Side chain choices for a minibinder against a Demequina Roadblock/LAMTOR2 domain protein

The chemical problem at this site was to cover a largely helical patch of aliphatic, aromatic and methionine side chains while accommodating the lysines, arginines and glutamate among them. The target was a Roadblock/LAMTOR2 domain-containing protein from Demequina, and the binder had 79 residues. All structures and binding effects here were model predictions, so experiments might show something different.

Target sequence: MAYAEILAVFTPVMDQRVLAAVMAMGGCKGRVILTSGGSLGVLDDTSDEMAARVGQVVSNFVKEMPVVVLDRRDGQISAVQWMQGVRGQSLPPGLALDSAPGVVLTLLSGGQEFDEVAGLHEDKVADARMSKWQAFRSLRAIAKDARGRMASGPAEDGSQQG

Starting binder: PTSEELENQLFDIIKGFIPEFVEILAEMAEKKKSPNREEYVQMAKDAKEYLEKVEATGSKKLQSELFDRLEVLREKLNQ

Here is the predicted structure of the unmutated complex.
Amino acid sequence: MAYAEILAVFTPVMDQRVLAAVMAMGGCKGRVILTSGGSLGVLDDTSDEMAARVGQVVSNFVKEMPVVVLDRRDGQISAVQWMQGVRGQSLPPGLALDSAPGVVLTLLSGGQEFDEVAGLHEDKVADARMSKWQAFRSLRAIAKDARGRMASGPAEDGSQQG
Amino acid sequence: PTSEELENQLFDIIKGFIPEFVEILAEMAEKKKSPNREEYVQMAKDAKEYLEKVEATGSKKLQSELFDRLEVLREKLNQ
Repeated sequence: MAYAEILAVFTPVMDQRVLAAVMAMGGCKGRVILTSGGSLGVLDDTSDEMAARVGQVVSNFVKEMPVVVLDRRDGQISAVQWMQGVRGQSLPPGLALDSAPGVVLTLLSGGQEFDEVAGLHEDKVADARMSKWQAFRSLRAIAKDARGRMASGPAEDGSQQG
Repeated sequence: PTSEELENQLFDIIKGFIPEFVEILAEMAEKKKSPNREEYVQMAKDAKEYLEKVEATGSKKLQSELFDRLEVLREKLNQ
């Protein structure tokens, strides 16, 4: 049985909605799942052109964090590091996957399908099939929530005085 | 990651998107067939000037205000 092709992007962004919005801004449609080590975006389009696009898009916006583009093609796994919009070195798949979160290994190995993992962890999944304006508004909403938690959390003035 | 660290990450990510949206809305304003086209074009010019202030200062407050201005312009252009 031939393995299905997979194209994914991994970065240690700990909010799946952020990576989903970034992907949507670049036309990199798919879904994102939050893992213990960061966000994993799985793309609908598995072409080499999309691999370059998602690497460029994500590494341009997530500048201070590593971005790894992972694919499985003809049973072969490749991993390419991207930084600040520039394609970096290819990493040996064994090295790249040795420290990867278990979900990444399971999906790339064919042990589970994305839908199976997503069904078990619905609160950790975000949709990157939104319009650019929806992505823009999503990022604004996330930023507003973060600002609100700063105001209401550690030294909040609202219903409590510190 | 703390709420402050998350806000800083989001500030930087949003900052990266803003110039594209300013350009998109300016193009939409120029092409809009409306009696209010000159108002929309002026709003887009004002947004570009505001973007310059955001870039010069790095101010999260000015970026948030620019965000609001872009949303108002977008709503008007889609009405």

At the start, binder helix 1 laid L10, I13, I14, F17 and F21 along the patch, while binder E7, E20 and D68 formed salt bridges with target R147, K132 and R140, respectively. Each candidate was made from the best design so far, called the parent, and compared with it.

Given P to M at position 1 and L to F at position 6, predicted binding rose. In the binder's terminal loop, P1 had only grazed target M14, whereas M1 rested on target M65. On helix 1, F6 kept the leucine's contact with target A146 and also reached target D15, V18 and I142. Elsewhere, binder I14 met target F136, binder S64 gained a backbone hydrogen bond to target R140, and binder K60 came near the like charge of target R147. Broader nonpolar coverage probably helped, though neither substitution was tested alone. Both were carried forward.

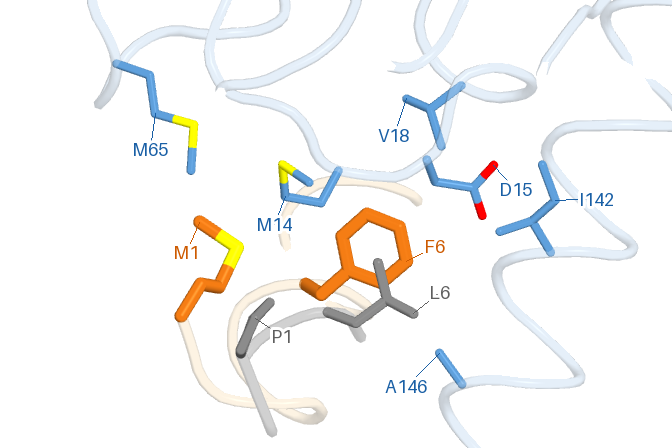
P to M at position 1 and L to F at position 6 near target V18, M65, I142 and A146, with old side chains gray, new ones orange and target residues blue. Each close-up shows one of several predicted models, with close polar atoms joined by dashes; only those that persist from model to model count as bonds in the text.

Predicted affinity following L to M at position 25 turned out lower. L25, on helix 1, had leaned against target W133, but methionine found no lasting partner, and binder M1 lost target M65. The branched leucine may have sat more steadily against the indole than a flexible chain could. The parent was kept.

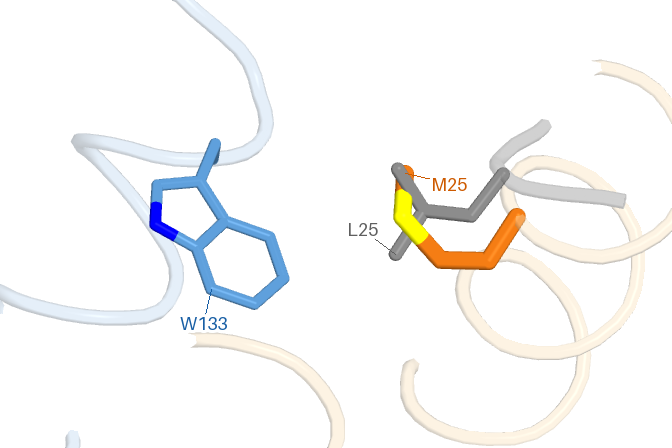
L to M at position 25, with target W133.

The next candidate carried I to M at position 13, and its computed affinity fell. This helix 1 residue retained target V22 and F61 and added target M25, while binder F6 lost target I142 and binder K60 moved away from target R147. The extra reach perhaps failed to repay the disturbed packing around F6, and I13 stayed.

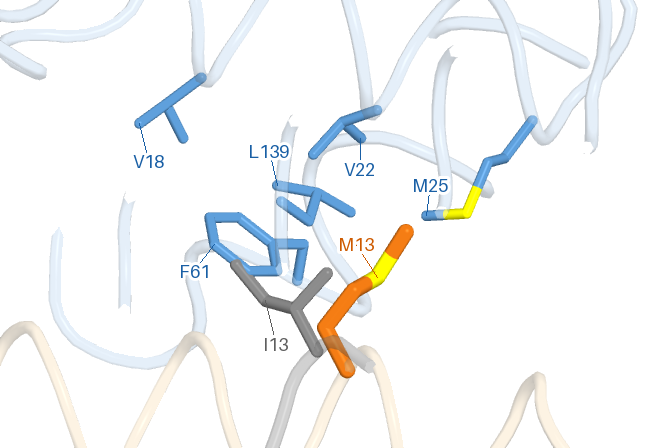
I to M at position 13, with target V22, M25 and F61.

With K to Y at position 60, modelled binding deteriorated relative to the parent. On helix 3, K60 had placed a positive charge near target R147, and tyrosine replaced that with packing against the arginine. This looked chemically favorable, so the contacts did not explain the result. K60 was retained.

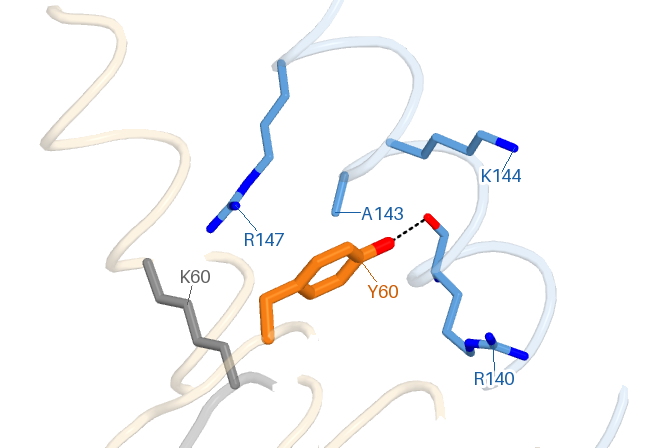
K to Y at position 60, with target R140, K144 and R147.

When E to R at position 75 was evaluated, the binder was predicted to bind about as strongly as the parent. Neither side chain at this helix 3 position engaged the target consistently, which probably explained why reversing the charge mattered so little. The substitution was not adopted.

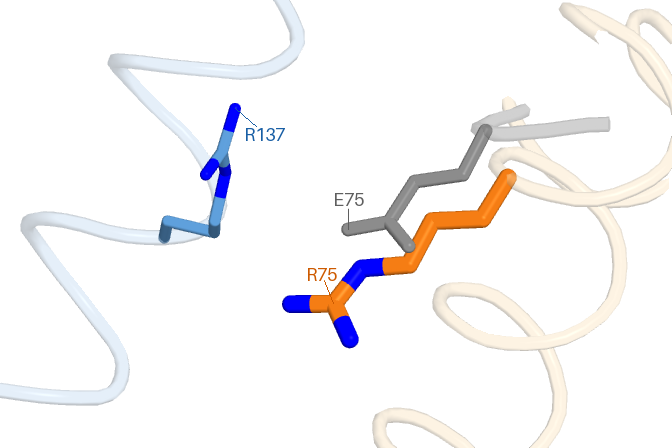
E to R at position 75, with target R137.

After L to F at position 10 and I to L at position 13, the binder was expected to hold the target far more loosely than the parent did. Binder residue 10 exchanged target V18, I142 and A143 for L139 and R140, and residue 13 exchanged target V22 for M25 while keeping F61. The binder shifted, and although its F6 gained contacts, its I14, F17 and F21 lost target L139, F61 and M25, respectively. The new shapes apparently unsettled much of helix 1, but their effects could not be separated. Neither was kept.

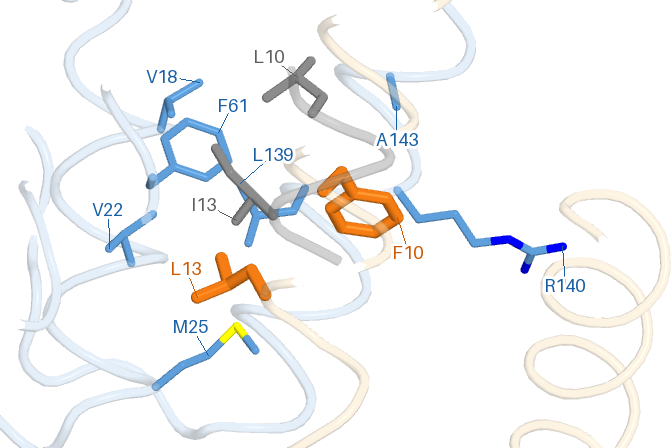
L to F at position 10 and I to L at position 13, with target V18, M25, F61, L139 and R140.

Given I to N at position 14, predicted binding dropped. I14, on helix 1, had touched target F136 and L139, and asparagine kept only L139. Binder M1 and L70 also lost target M65 and W133, and binder D12 approached the like charge of target E64. An amide against this nonpolar surface plausibly gave up water without finding replacement hydrogen bonds. The parent stood.

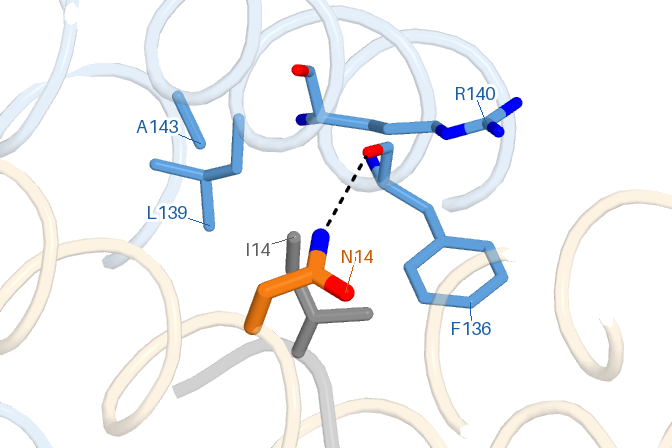
I to N at position 14, with target F136 and L139.

Computed affinity following F to Y at position 21 turned out far lower. The helix 1 phenylalanine had nestled among target M25, K132, W133 and F136, while tyrosine held only M25 and F136. Binder M1 and I14 lost contacts too, and a new salt bridge from binder E71 to target R140 did not compensate. The added hydroxyl was probably hard to accommodate there, and F21 remained.

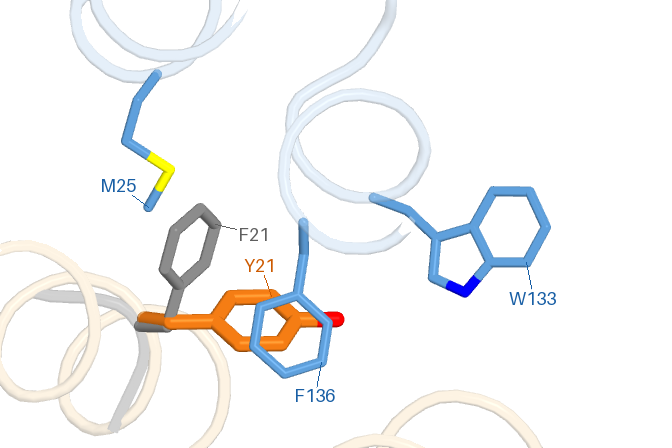
F to Y at position 21, with the old binder laid onto the new pose beside target M25, W133 and F136.

The binder was next modified by Q to M at position 9, and its predicted affinity rose. Q9, on helix 1, had had no regular partner, whereas methionine reached target V13. A nonpolar chain of similar length seemed to extend the hydrophobic face, even though binder L70 lost target W133. This candidate became the parent.

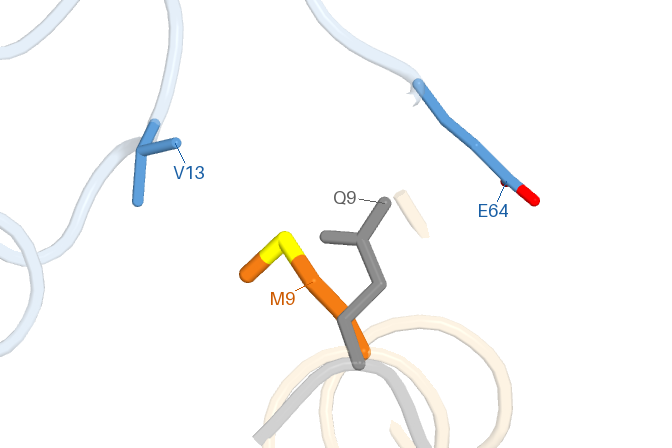
Q to M at position 9, with target V13 and E64.

With M to V at position 1 and R to V at position 74, modelled binding deteriorated sharply. The shorter V1 scarcely reached target M65. On helix 3, V74 still met target W133 and removed a positive charge near target R137. Binder M9 picked up target M65, while binder I13 lost target V22. Lost reach or valine's poor fit in helices could have contributed, but neither substitution was isolated, and both were discarded.

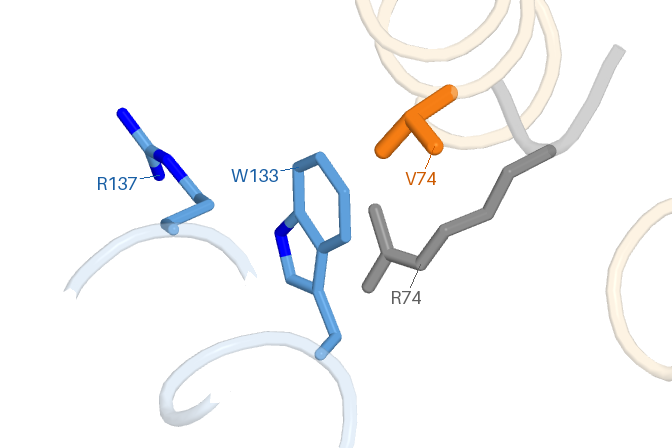
R to V at position 74, with target W133 and R137.

On evaluation, I to G at position 14 gave a binder predicted to bind far more strongly than the parent. Isoleucine had lain against target F136 and L139, while glycine only brushed F136. The binder settled into a different pose, in which its F6 left target D15 and gained L139, its L10 lay against target F136, L139 and R140, and its E5 touched target E64 despite their like charges. Glycine usually destabilizes a helix, but removing the side chain may have let the neighbors seat better, an option that the bulkier, polar asparagine had not offered. G14 was carried forward.

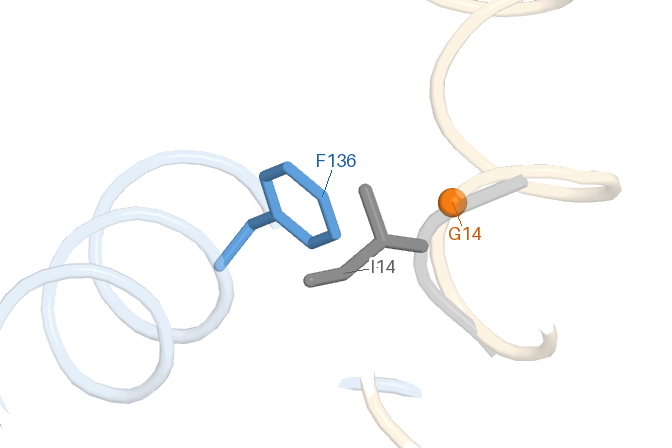
I to G at position 14, with the old binder laid onto the new pose beside target F136.

After L to Y at position 10 and R to L at position 74, the modelled grip on the target was far looser than the parent's. Y10 touched the same target residues as leucine had, F136, L139 and R140, while L74 gave up target W133 and only skimmed target R137. Crowding at position 10 and the lost tryptophan contact were both plausible causes. The parent was unchanged.

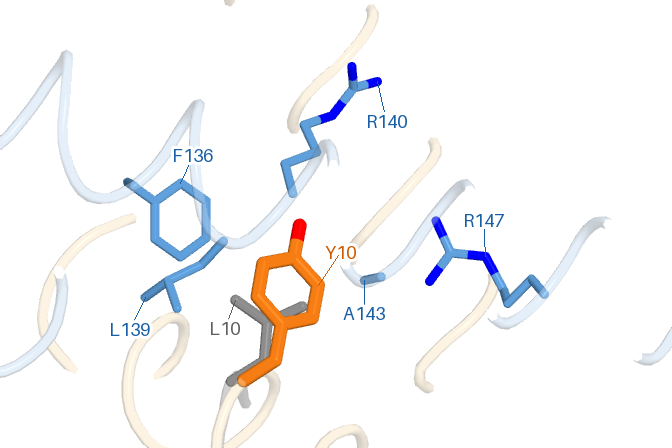
L to Y at position 10, with target F136, L139 and R140.

Given F to L at position 6 and I to S at position 13, predicted binding dropped steeply. L6 kept target V18, I142 and A143 but lost L139, and S13 kept target F61 but lost M25 and F136. Binder M9 also traded target V22 for L139. A small polar residue amid the hydrophobic face was a likely liability, although the pairing left that unproven. Neither substitution was retained.

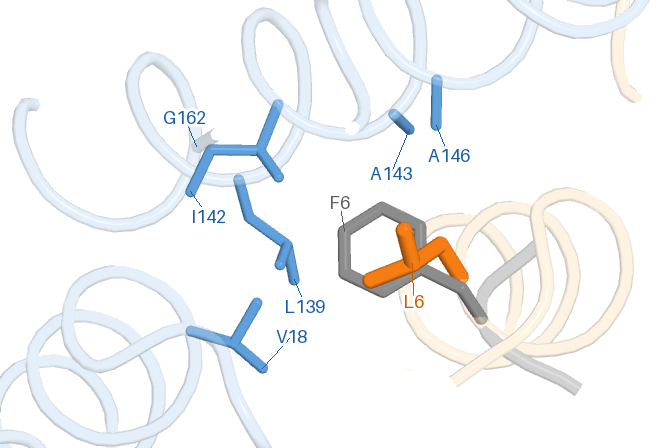
F to L at position 6, with target V18, L139, I142 and A143.

Computed affinity following T to R at position 2 turned out far lower. Neither residue at this loop position made lasting contact with the target, so direct contacts offered no explanation. The binder did move, with its F6 leaving target L139 for D15 and A146, which suggested a partial return toward the earlier pose. T2 stayed.

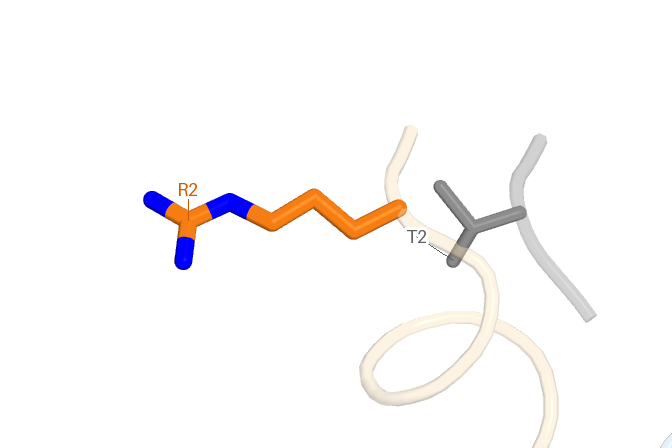
T to R at position 2, with the old binder laid onto the new pose and no target residue near enough to draw.

Another candidate carried F to M at position 6, and its predicted affinity held about steady. Methionine kept target V18, I142 and A143 and lost L139, as leucine had, so that contact alone seemed dispensable. The parent kept F6.

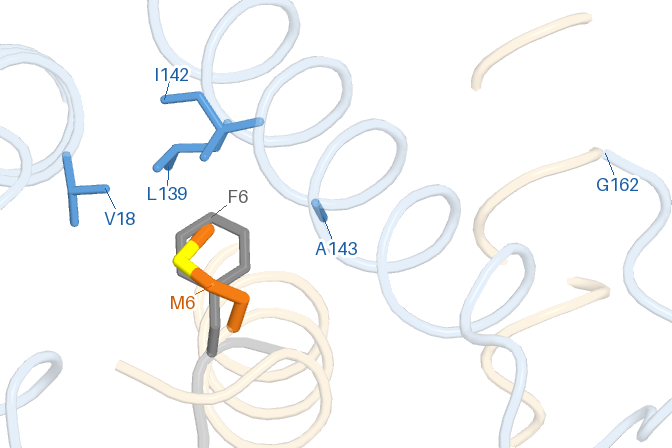
F to M at position 6, with target V18, L139, I142 and A143.

The best design overall combined P to M at position 1, L to F at position 6, Q to M at position 9 and I to G at position 14. It was predicted to bind far better than the start, with a confidently modelled interface.

Final binder: MTSEEFENMLFDIGKGFIPEFVEILAEMAEKKKSPNREEYVQMAKDAKEYLEKVEATGSKKLQSELFDRLEVLREKLNQ

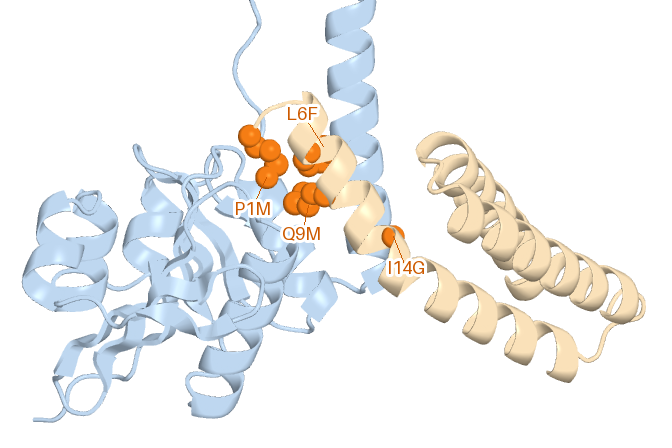
The final complex, with the target pale blue, the binder pale orange and side chains that differ from the start as orange spheres.

Taken together, the predictions favored a continuous nonpolar face on binder helix 1. That meant phenylalanine or methionine at position 6 against target V18, I142 and A143, M9 against target V22 and F61, L10 against target F136 and L139, and I13 against target M25, F61 and F136. Binder F17 and F21 covered the area around target W133, glycine did best at position 14, and M1 in the loop reached target M65. From helix 3, binder F67 and R74 also met target W133. Around this core, binder E7, E20, D68 and E71 paired with target R147, K132, R140 and R137, respectively, though those acids were never varied.

The predictions disfavored methionine at binder position 13 or 25, asparagine at 14, tyrosine at 21 or 60, and arginine at 2. Aromatic rings at 10, leucine or serine at 13, and aliphatic replacements for R74 also fared badly, but only in paired substitutions. Side chain fit and the seating of the whole helix appeared to matter more than added bulk.